# Side-chain chemistry at a nanobody interface with a fungal cupin domain

A surface that mixes positive and negative charges with small, exposed strand and loop residues poses a difficult chemical problem. A binder must complement each charge without crowding its neighbours, and pay for any water it strips from polar groups. The site examined here, on a cupin type-1 domain-containing protein from Orbiliaceae, was such a surface, and the binder was a nanobody (VHH) of 116 residues. All structures and binding effects described here were computed, not measured.

Target sequence: MSLALITLAPCGILPAHIHPRAANYVLSTKGSTRTYFYEENGAKMIENILTPNTMTIFPQAVLHTMFNEGCTEATLVSALSSEDPGTLTFANSLFELPIDLVSTTFGGDISSFRSRVPNLASNAIAGTRDCLARCRK

Starting nanobody: QVQLVESGGGLVRTGGSLRLSCAASGSTDRGKYFKWYRQAPGLQREWIATILTDGKPLYASSVEGRFTGSRENEETVYLYLNNLEPEDTAVYYCEVYLLDTDEQYWGQGTQVTVSS

Structure prediction before any mutation:
Amino acid sequence: MSLALITLAPCGILPAHIHPRAANYVLSTKGSTRTYFYEENGAKMIENILTPNTMTIFPQAVLHTMFNEGCTEATLVSALSSEDPGTLTFANSLFELPIDLVSTTFGGDISSFRSRVPNLASNAIAGTRDCLARCRK
Amino acid sequence: QVQLVESGGGLVRTGGSLRLSCAASGSTDRGKYFKWYRQAPGLQREWIATILTDGKPLYASSVEGRFTGSRENEETVYLYLNNLEPEDTAVYYCEVYLLDTDEQYWGQGTQVTVSS
């Protein structure tokens, strides 16, 4: 078991990722956080909204992402079923593959897009334009 | 002040239908989630549906396929209860969560009674 505290700024996004060796239980303690995951090809995308004292489960190795749609800081507690869960960040991992293979997968040249993909590691990123605009008012 | 007004409850026979409504007033927040819960006597409050900011409904497995949630506008949502059974008898509550301020408010509930 391992335990982490997740903090998302207003409109913050935790980019799509997986934990290769762990299931992930996530409990909201403050604010609201919209969550999304896919289990496998052909599965329905599962969407939830976490408000304080509600939780969800991300099964082991499923692609998931989190979004603070609110205008306040969101805080969550993450429990992982392994002491060594691992993290594989989708965008960084995808664009580390041979560029010809990735470009072919998308049906065109994506080399200019590749250079704009930041090092996401485990960091939250800024939110969508619409969310940021709503919260500035 | 935000106020929630629930309505549409009543007595209905098994197999019948009802439409519940929940209207929030007194808030200018554009981002609101609406959640529907129910509570039968002696039991804990049970989540049954959530209406997201874009109107997409999420359902508990116990009611999926029979209940339909929808959003009329930023302030008003509905819950359509179809094919009602006696075990659906409960007080039905609406909760609103305001995204701009993290405030949440509950209505007083509306009674639904399903007779055999």
């Amino acid at each position: 078991m391992s335990l982490a505290l997740i903090t998302l700024a207003p409109c913050g996004i935790l980019p799509a990722h997986i934990h290769p060796r762990a299931a992930n239980y996530v409990l909201s303690t403050k604010g609201s956080t919209r969550t999304y995951f896919y289990e496998e090809n052909g599965a329905k995308m599962i969407e939830n909204i976490l408000t304080p004292n509600t939780m969800t489960i991300f099964p082991q190795a499923v692609l998931h992402t989190m979004f603070n749609e609110g205008c306040t800081e969101a805080t969550l507690v993450s429990a992982l079923s392994s002491e060594d869960p691992g993290t594989l960040t989708f965008a960084n991992s995808l664009f580390e593959l041979p560029i010809d293979l990735v470009s072919t997968t998308f049906g065109g040249d994506i080399s200019s897009f590749r250079s704009r993909v930041p090092n996401l590691a485990s960091n939250a990123i800024a939110g969508t334009r619409d969310c940021l605009a709503r919260c500035r008012k | 002040q935000v106020q929630l007004v629930e309505s549409g409850g009543g007595l209905v026979r098994t197999g019948g239908s009802l439409r519940l409504s929940c209207a929030a007033s007194g808030s200018t927040d554009r981002g609101k989630y609406f959640k529907w819960y129910r509570q039968a006597p002696g039991l804990q409050r049970e989540w049954i549906a959530t209406i997201l900011t874009d109107g997409k409904p999420l359902y508990a497995s116990s009611v999926e396929g029979r209940f339909t949630g929808s959003r009329e506008n930023e302030e008003t949502v509905y819950l359509y209860l179809n094919n009602l059974e006696p075990e659906d008898t409960a007080v039905y509550y609406c909760e609103v969560y305001l995204l701009d301020t993290d405030e949440q408010y509950w209505g007083q509930g509306t009674q639904v009674t399903v007779s055999s």

Residues were numbered sequentially along each chain, without an antibody numbering scheme. In the starting model, the nanobody's CDR2 faced target R34, E47 and I49, its CDR1 reached target S32, I49 and T51, and its CDR3 ran alongside the target loop from E69 to T72. Each round mutated the running best, initially the starting nanobody, and was judged against it.

## 1. R30D, Y33E and L99Q

With R30D and Y33E in CDR1 and L99Q in CDR3, predicted affinity fell sharply. Nanobody Y33 had rested against target S32 and I49, and L99 against target E69 and G70, while R30 only grazed the target. The variant could not be placed reliably. Making two largely nonpolar contacts polar may have been costly, but no single mutation could be blamed.

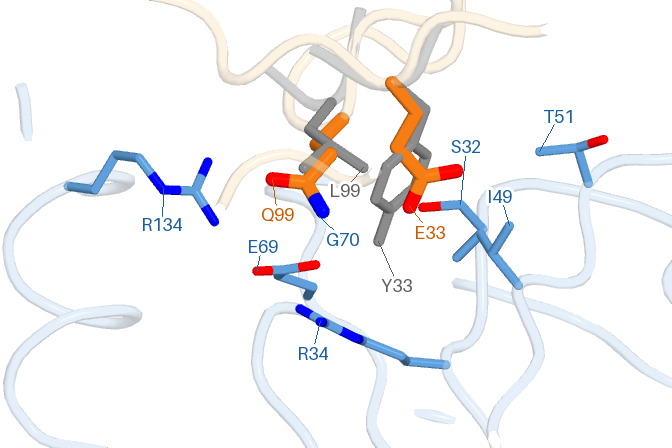
L99Q and Y33E, laid onto the earlier pose near target S32, I49, E69 and G70, with old side chains gray, new ones orange and target residues blue. Throughout, dashed lines are the polar contacts of just the one model drawn; the text follows the consensus of the predictions, so the two can differ.

## 2. R30D and T53R

Pairing R30D with T53R in CDR2 left predicted affinity essentially unchanged, and neither was kept. D30 formed a salt bridge with target K137. R53 traded the threonine's hydrogen bonds to target R34 and E69 for salt bridges with target E69 and D130, but lay near the similarly charged target R134. Nanobody L52 also lost contact with target R34 and E47, so gains and losses may have cancelled.

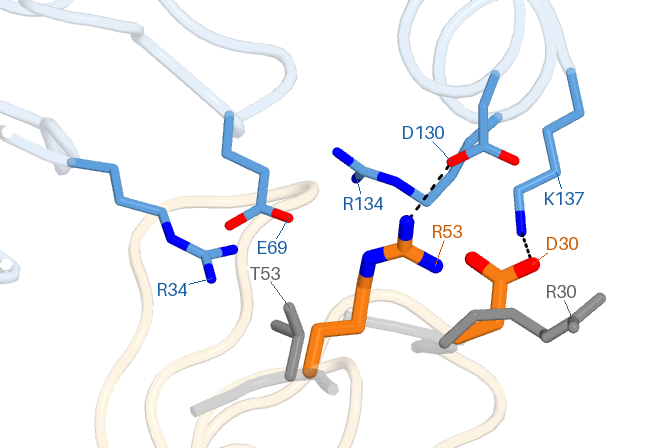
T53R and R30D with target R34, E69, D130, R134 and K137.

## 3. L58Y

The CDR2 mutation L58Y was predicted to impair binding severely. The leucine had lain against target E47 and N48, whereas the tyrosine variant yielded no trustworthy complex. A longer, rigid aromatic side chain probably fitted poorly against this stretch of the target.

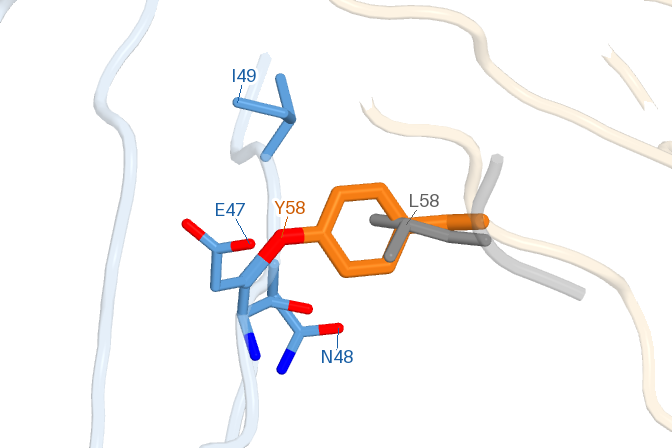
L58Y beside target E47, N48 and I49.

## 4. D29S and P57A

D29S in CDR1 and P57A in CDR2 together ranked higher and became the running best. Neither position touched the target consistently, before or after. Nanobody L52 even lost contact with target R34 and E47, and T53 its hydrogen bond to target R34, so the contacts did not explain the gain. An indirect effect on loop shape was possible.

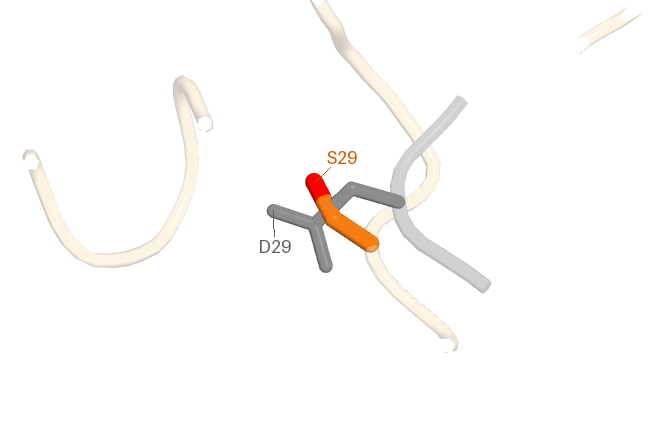
D29S, with no target residue near enough to be drawn.

## 5. Y33H and L58A

The variant carrying Y33H and L58A was predicted to bind far worse. In the running best, nanobody Y33 touched target I49 and hydrogen-bonded to target E69, while L58 covered target E47 and N48. No dependable arrangement emerged for the variant. Both replacements removed nonpolar surface, a plausible cost that could not be divided between them.

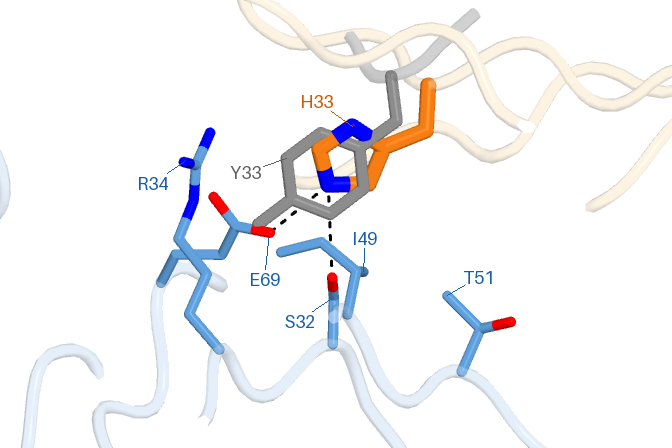
Y33H among target S32, R34, I49, T51 and E69.

## 6. T53I

Predicted affinity rose with T53I, which was carried forward. The threonine's hydrogen bond to target E69 gave way to isoleucine packing against target E69 and R134. Glutamate and arginine have hydrocarbon stems beneath their charged tips, and covering these was probably worth more than a hydrogen bond that competed with water.

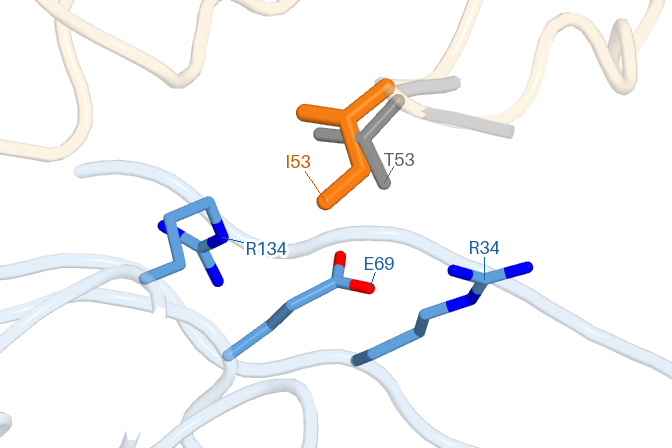
T53I with target R34, E69 and R134.

## 7. K56E and L58N

Introducing K56E and L58N into CDR2 gave a much lower predicted affinity. Nanobody K56 had formed a salt bridge with target E47, and L58 had contacted target E47, N48 and I49. The variant's placement was uncertain. Charge reversal would have set two carboxylates together, and asparagine offered less nonpolar surface than leucine; either could have accounted for the loss.

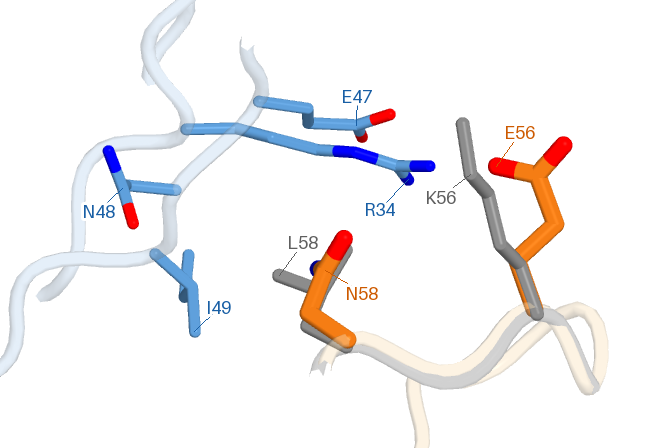
L58N and K56E, overlaid on the earlier pose, near target R34, E47, N48 and I49.

## 8. Y97F

Y97F in CDR3 ranked level with the running best and was not adopted. Phenylalanine gave up the tyrosine's hydrogen bond to the backbone of target G31, but touched that residue and stayed against target S32, T51 and P52. The ring therefore seemed to matter more than its hydroxyl.

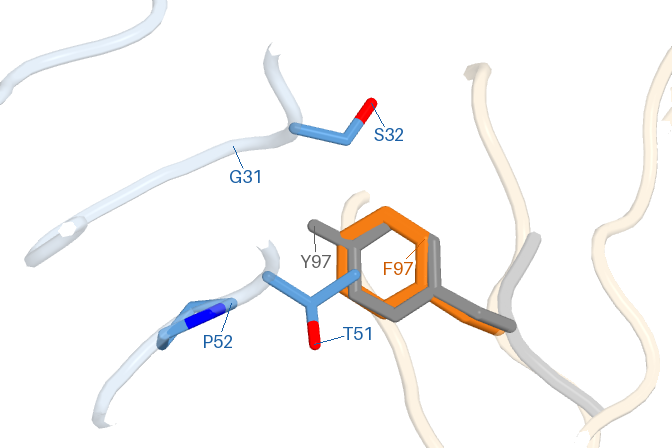
Y97F against target G31, S32, T51 and P52.

## 9. Y33L, D54E and K56R

Y33L, D54E and K56R were jointly predicted to improve binding, and all three entered the running best. L33 retained the contact with target I49 without the tyrosine's hydrogen bond to target E69. E54 and R56 preserved the salt bridges to target R34 and E47, respectively, although R56 approached the positive charge of target R34.

Elsewhere, nanobody D102 gained a salt bridge with target K30 and Y97 settled against target G31, while I53 drew away from target E69. The interface may have reseated favorably, but no one mutation could be credited.

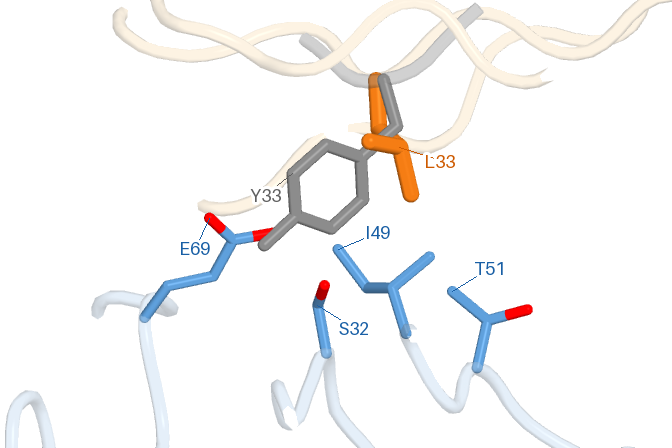
Y33L with target S32, I49, T51 and E69.

## 10. R30G

R30G made no appreciable difference to predicted affinity, so the arginine stayed. It had leaned against target K137 despite their matching charges, whereas glycine made a backbone hydrogen bond to target R134. As in round 2, the arginine appeared dispensable.

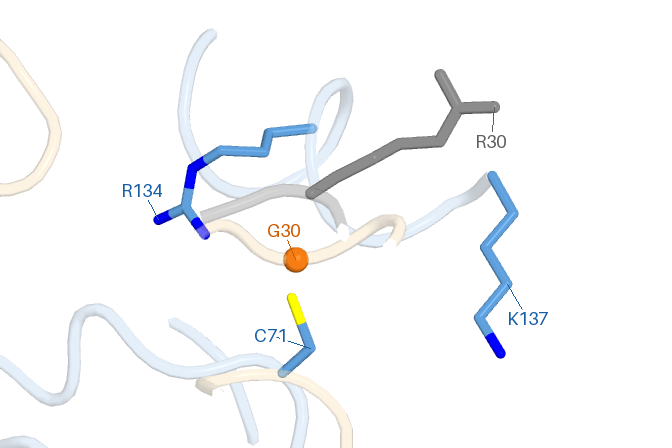
R30G near target C71, R134 and K137.

## 11. L99Y

After L99Y, predicted affinity was lower. Tyrosine preserved the backbone hydrogen bond to target C71, hydrogen-bonded to target E69 and extended the packing to target S32 and G70. However, nanobody Y97 lost its contact with target P52 and shifted its hydrogen bond from target G31 to S32. Nanobody D102 lost its salt bridge to target K30, and E54 approached the negative target E69. The larger ring apparently gained contacts at its neighbours' expense.

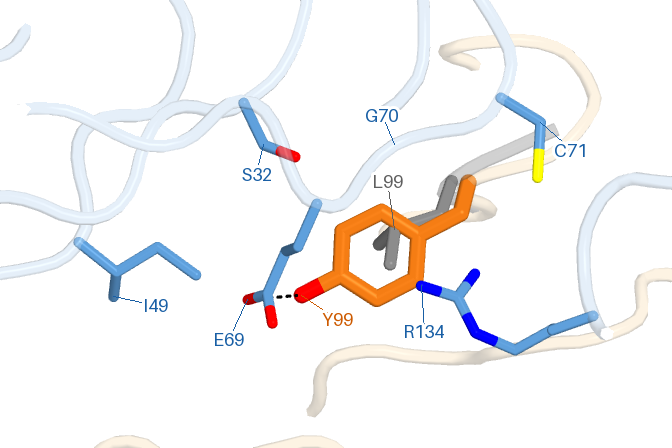
L99Y with target S32, E69, G70 and C71.

## 12. S29D, I53T and E54D

S29D, I53T and E54D, each restoring a starting residue, ranked much lower together. Position 29 remained out of contact. T53 lost the isoleucine's packing against target R134, and the shorter D54 only brushed target R34. Nanobody D102 lost its salt bridge to target K30, although D100 gained one to target R134. The result agreed with round 6, but aspartate had bridged to target R34 in earlier designs, so its reach evidently depended on context.

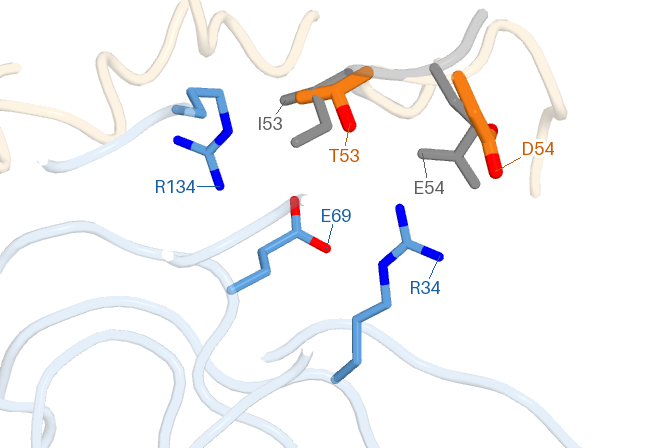
I53T and E54D with target R34, E69 and R134.

## 13. R56N and Y97N

When R56N was combined with Y97N, predicted affinity fell steeply, and no credible binding mode remained. Asparagine lacked both the charge with which nanobody R56 had engaged target E47 and the ring that Y97 had spread across target G31, S32, T51 and P52. Either loss might have sufficed.

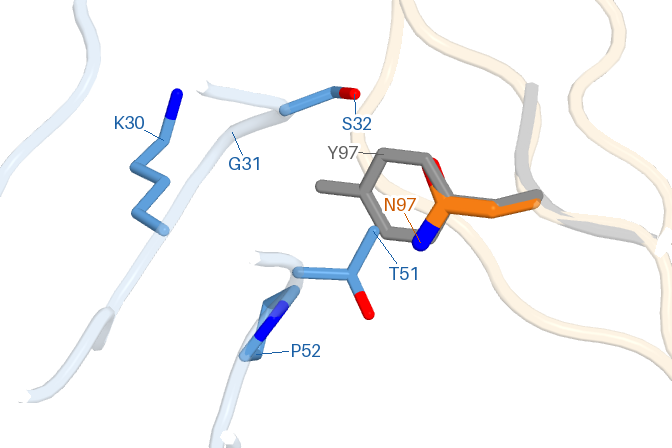
Y97N, superimposed on the earlier pose, near target K30, G31, S32, T51 and P52.

## 14. L33I, I53L and D100N

L33I, I53L and the CDR3 mutation D100N were predicted to impair binding greatly. Yet I33 still touched target I49, L53 met target E69 as well as R134, and N100 remained against target C71. These contacts left the loss unexplained. Altered branching might have mattered, as might removing a negative charge that had paired with target R134 and K137 in the starting design.

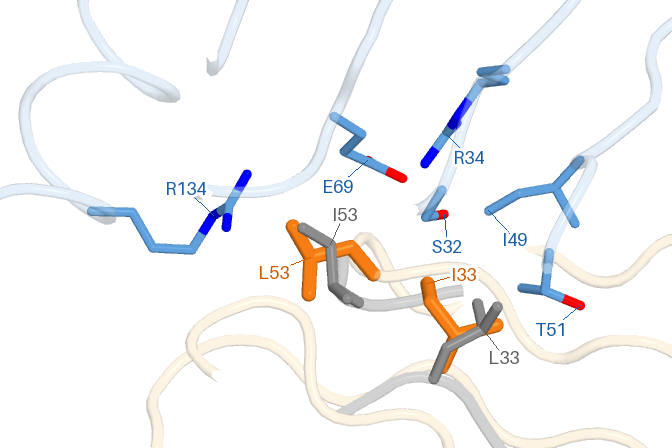
L33I and I53L with target I49, E69 and R134.

## 15. R30H, L99F and D100E

The combination of R30H, L99F and D100E was predicted to bind much worse. H30 stayed against target K137, but E100 made only glancing contact with target C71, T72 and K137. F99 spread onto target S32 and G70, as tyrosine had, and nanobody D102 lost its hold on target K30 and T72. The resemblance to round 11 suggested that an aromatic residue at 99 disturbed CDR3, although the other mutations may have contributed.

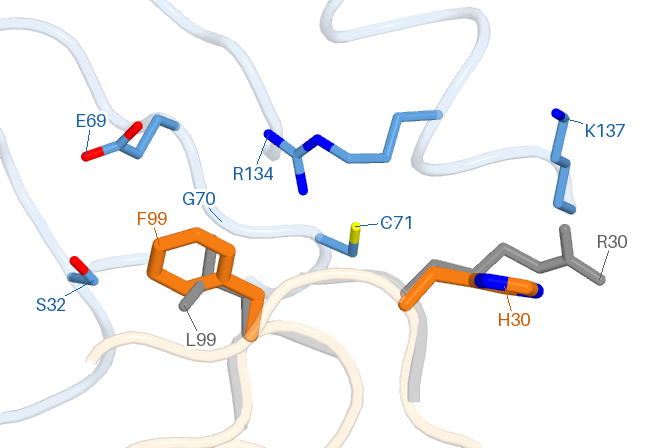
L99F and R30H with target S32, E69, G70, C71 and K137.

## 16. L52W and I53Q

With L52W and I53Q, adjacent in CDR2, the design ranked far lower. Nanobody L52 had fitted against target R34 and I49, and I53 against target R134; the variant found no convincing position. Tryptophan may have been too bulky, or glutamine a poor substitute for isoleucine's nonpolar contact.

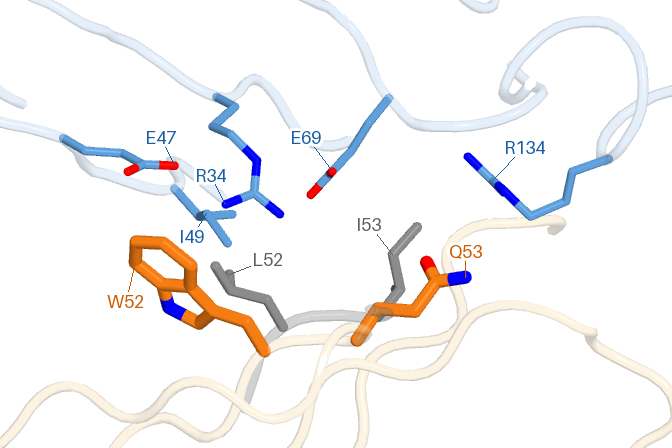
L52W and I53Q near target R34, E47, I49, E69 and R134.

## 17. L33N, L52I and Y97M

For L33N, L52I and Y97M, predicted affinity was far lower, and the complex could not be modelled with confidence. Nanobody L33 and L52 had both contacted target I49; one became polar and the other changed its branching. Methionine also replaced the flat ring that had covered target T51 and P52. The individual effects were not separable.

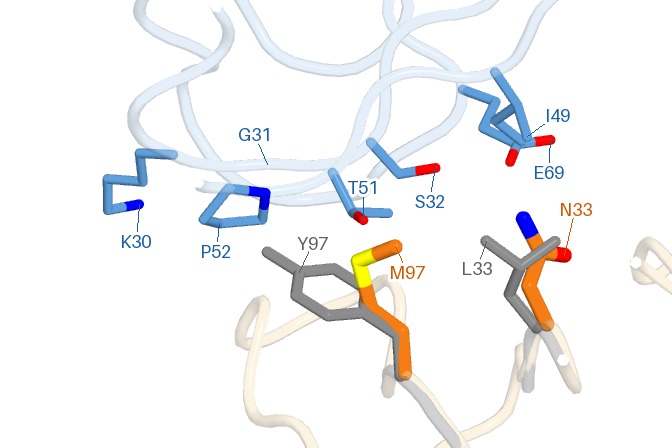
Y97M and L33N, placed on the earlier pose, near target G31, S32, I49, T51 and P52.

## The resulting design

The best design overall came from round 9 and carried D29S, Y33L, T53I, D54E, K56R and P57A. Its predicted affinity was much higher than that of the starting nanobody, although confidence in the modelled interface was only moderate.

Final nanobody: QVQLVESGGGLVRTGGSLRLSCAASGSTSRGKLFKWYRQAPGLQREWIATILIEGRALYASSVEGRFTGSRENEETVYLYLNNLEPEDTAVYYCEVYLLDTDEQYWGQGTQVTVSS

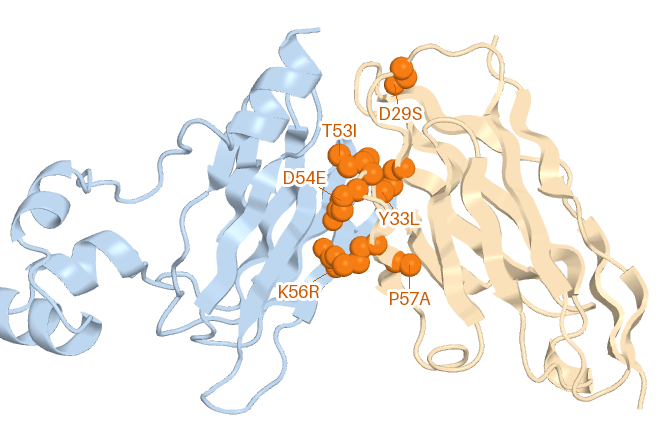
The whole final complex, with the target pale blue, the nanobody pale orange and side chains that differ from the start as orange spheres.

## What the predictions favored at this site

The predictions favored moderately sized nonpolar side chains: leucines at nanobody positions 33 and 52 against target I49, isoleucine at 53 against target R134, and leucine at 99, whose backbone bonded to target C71. Leucine at 58 was also favored, since every variant replacing it ranked much lower, although it made no steady contact in the final model. Position 97 suited an aromatic ring over target G31, S32, T51 and P52, with the hydroxyl optional.

Among polar contacts, the best model placed an acid at nanobody position 54 opposite target R34, a base at 56 opposite target E47, and D102 against target K30 and T72. Nanobody K35 hydrogen-bonded to target T51, though neither it nor D102 was varied. Position 30 appeared tolerant, while S29 and A57 helped as a pair for unclear reasons.

The clearest changes to avoid were tyrosines at nanobody positions 58 and 99. Combined mutations argued more tentatively against polar residues at 33, extra bulk at 52, and loss of the positive charge at 56, the ring at 97 or the aspartate at 100. Additional contacts did not reliably raise predicted affinity, particularly when neighbouring interactions were lost in making them.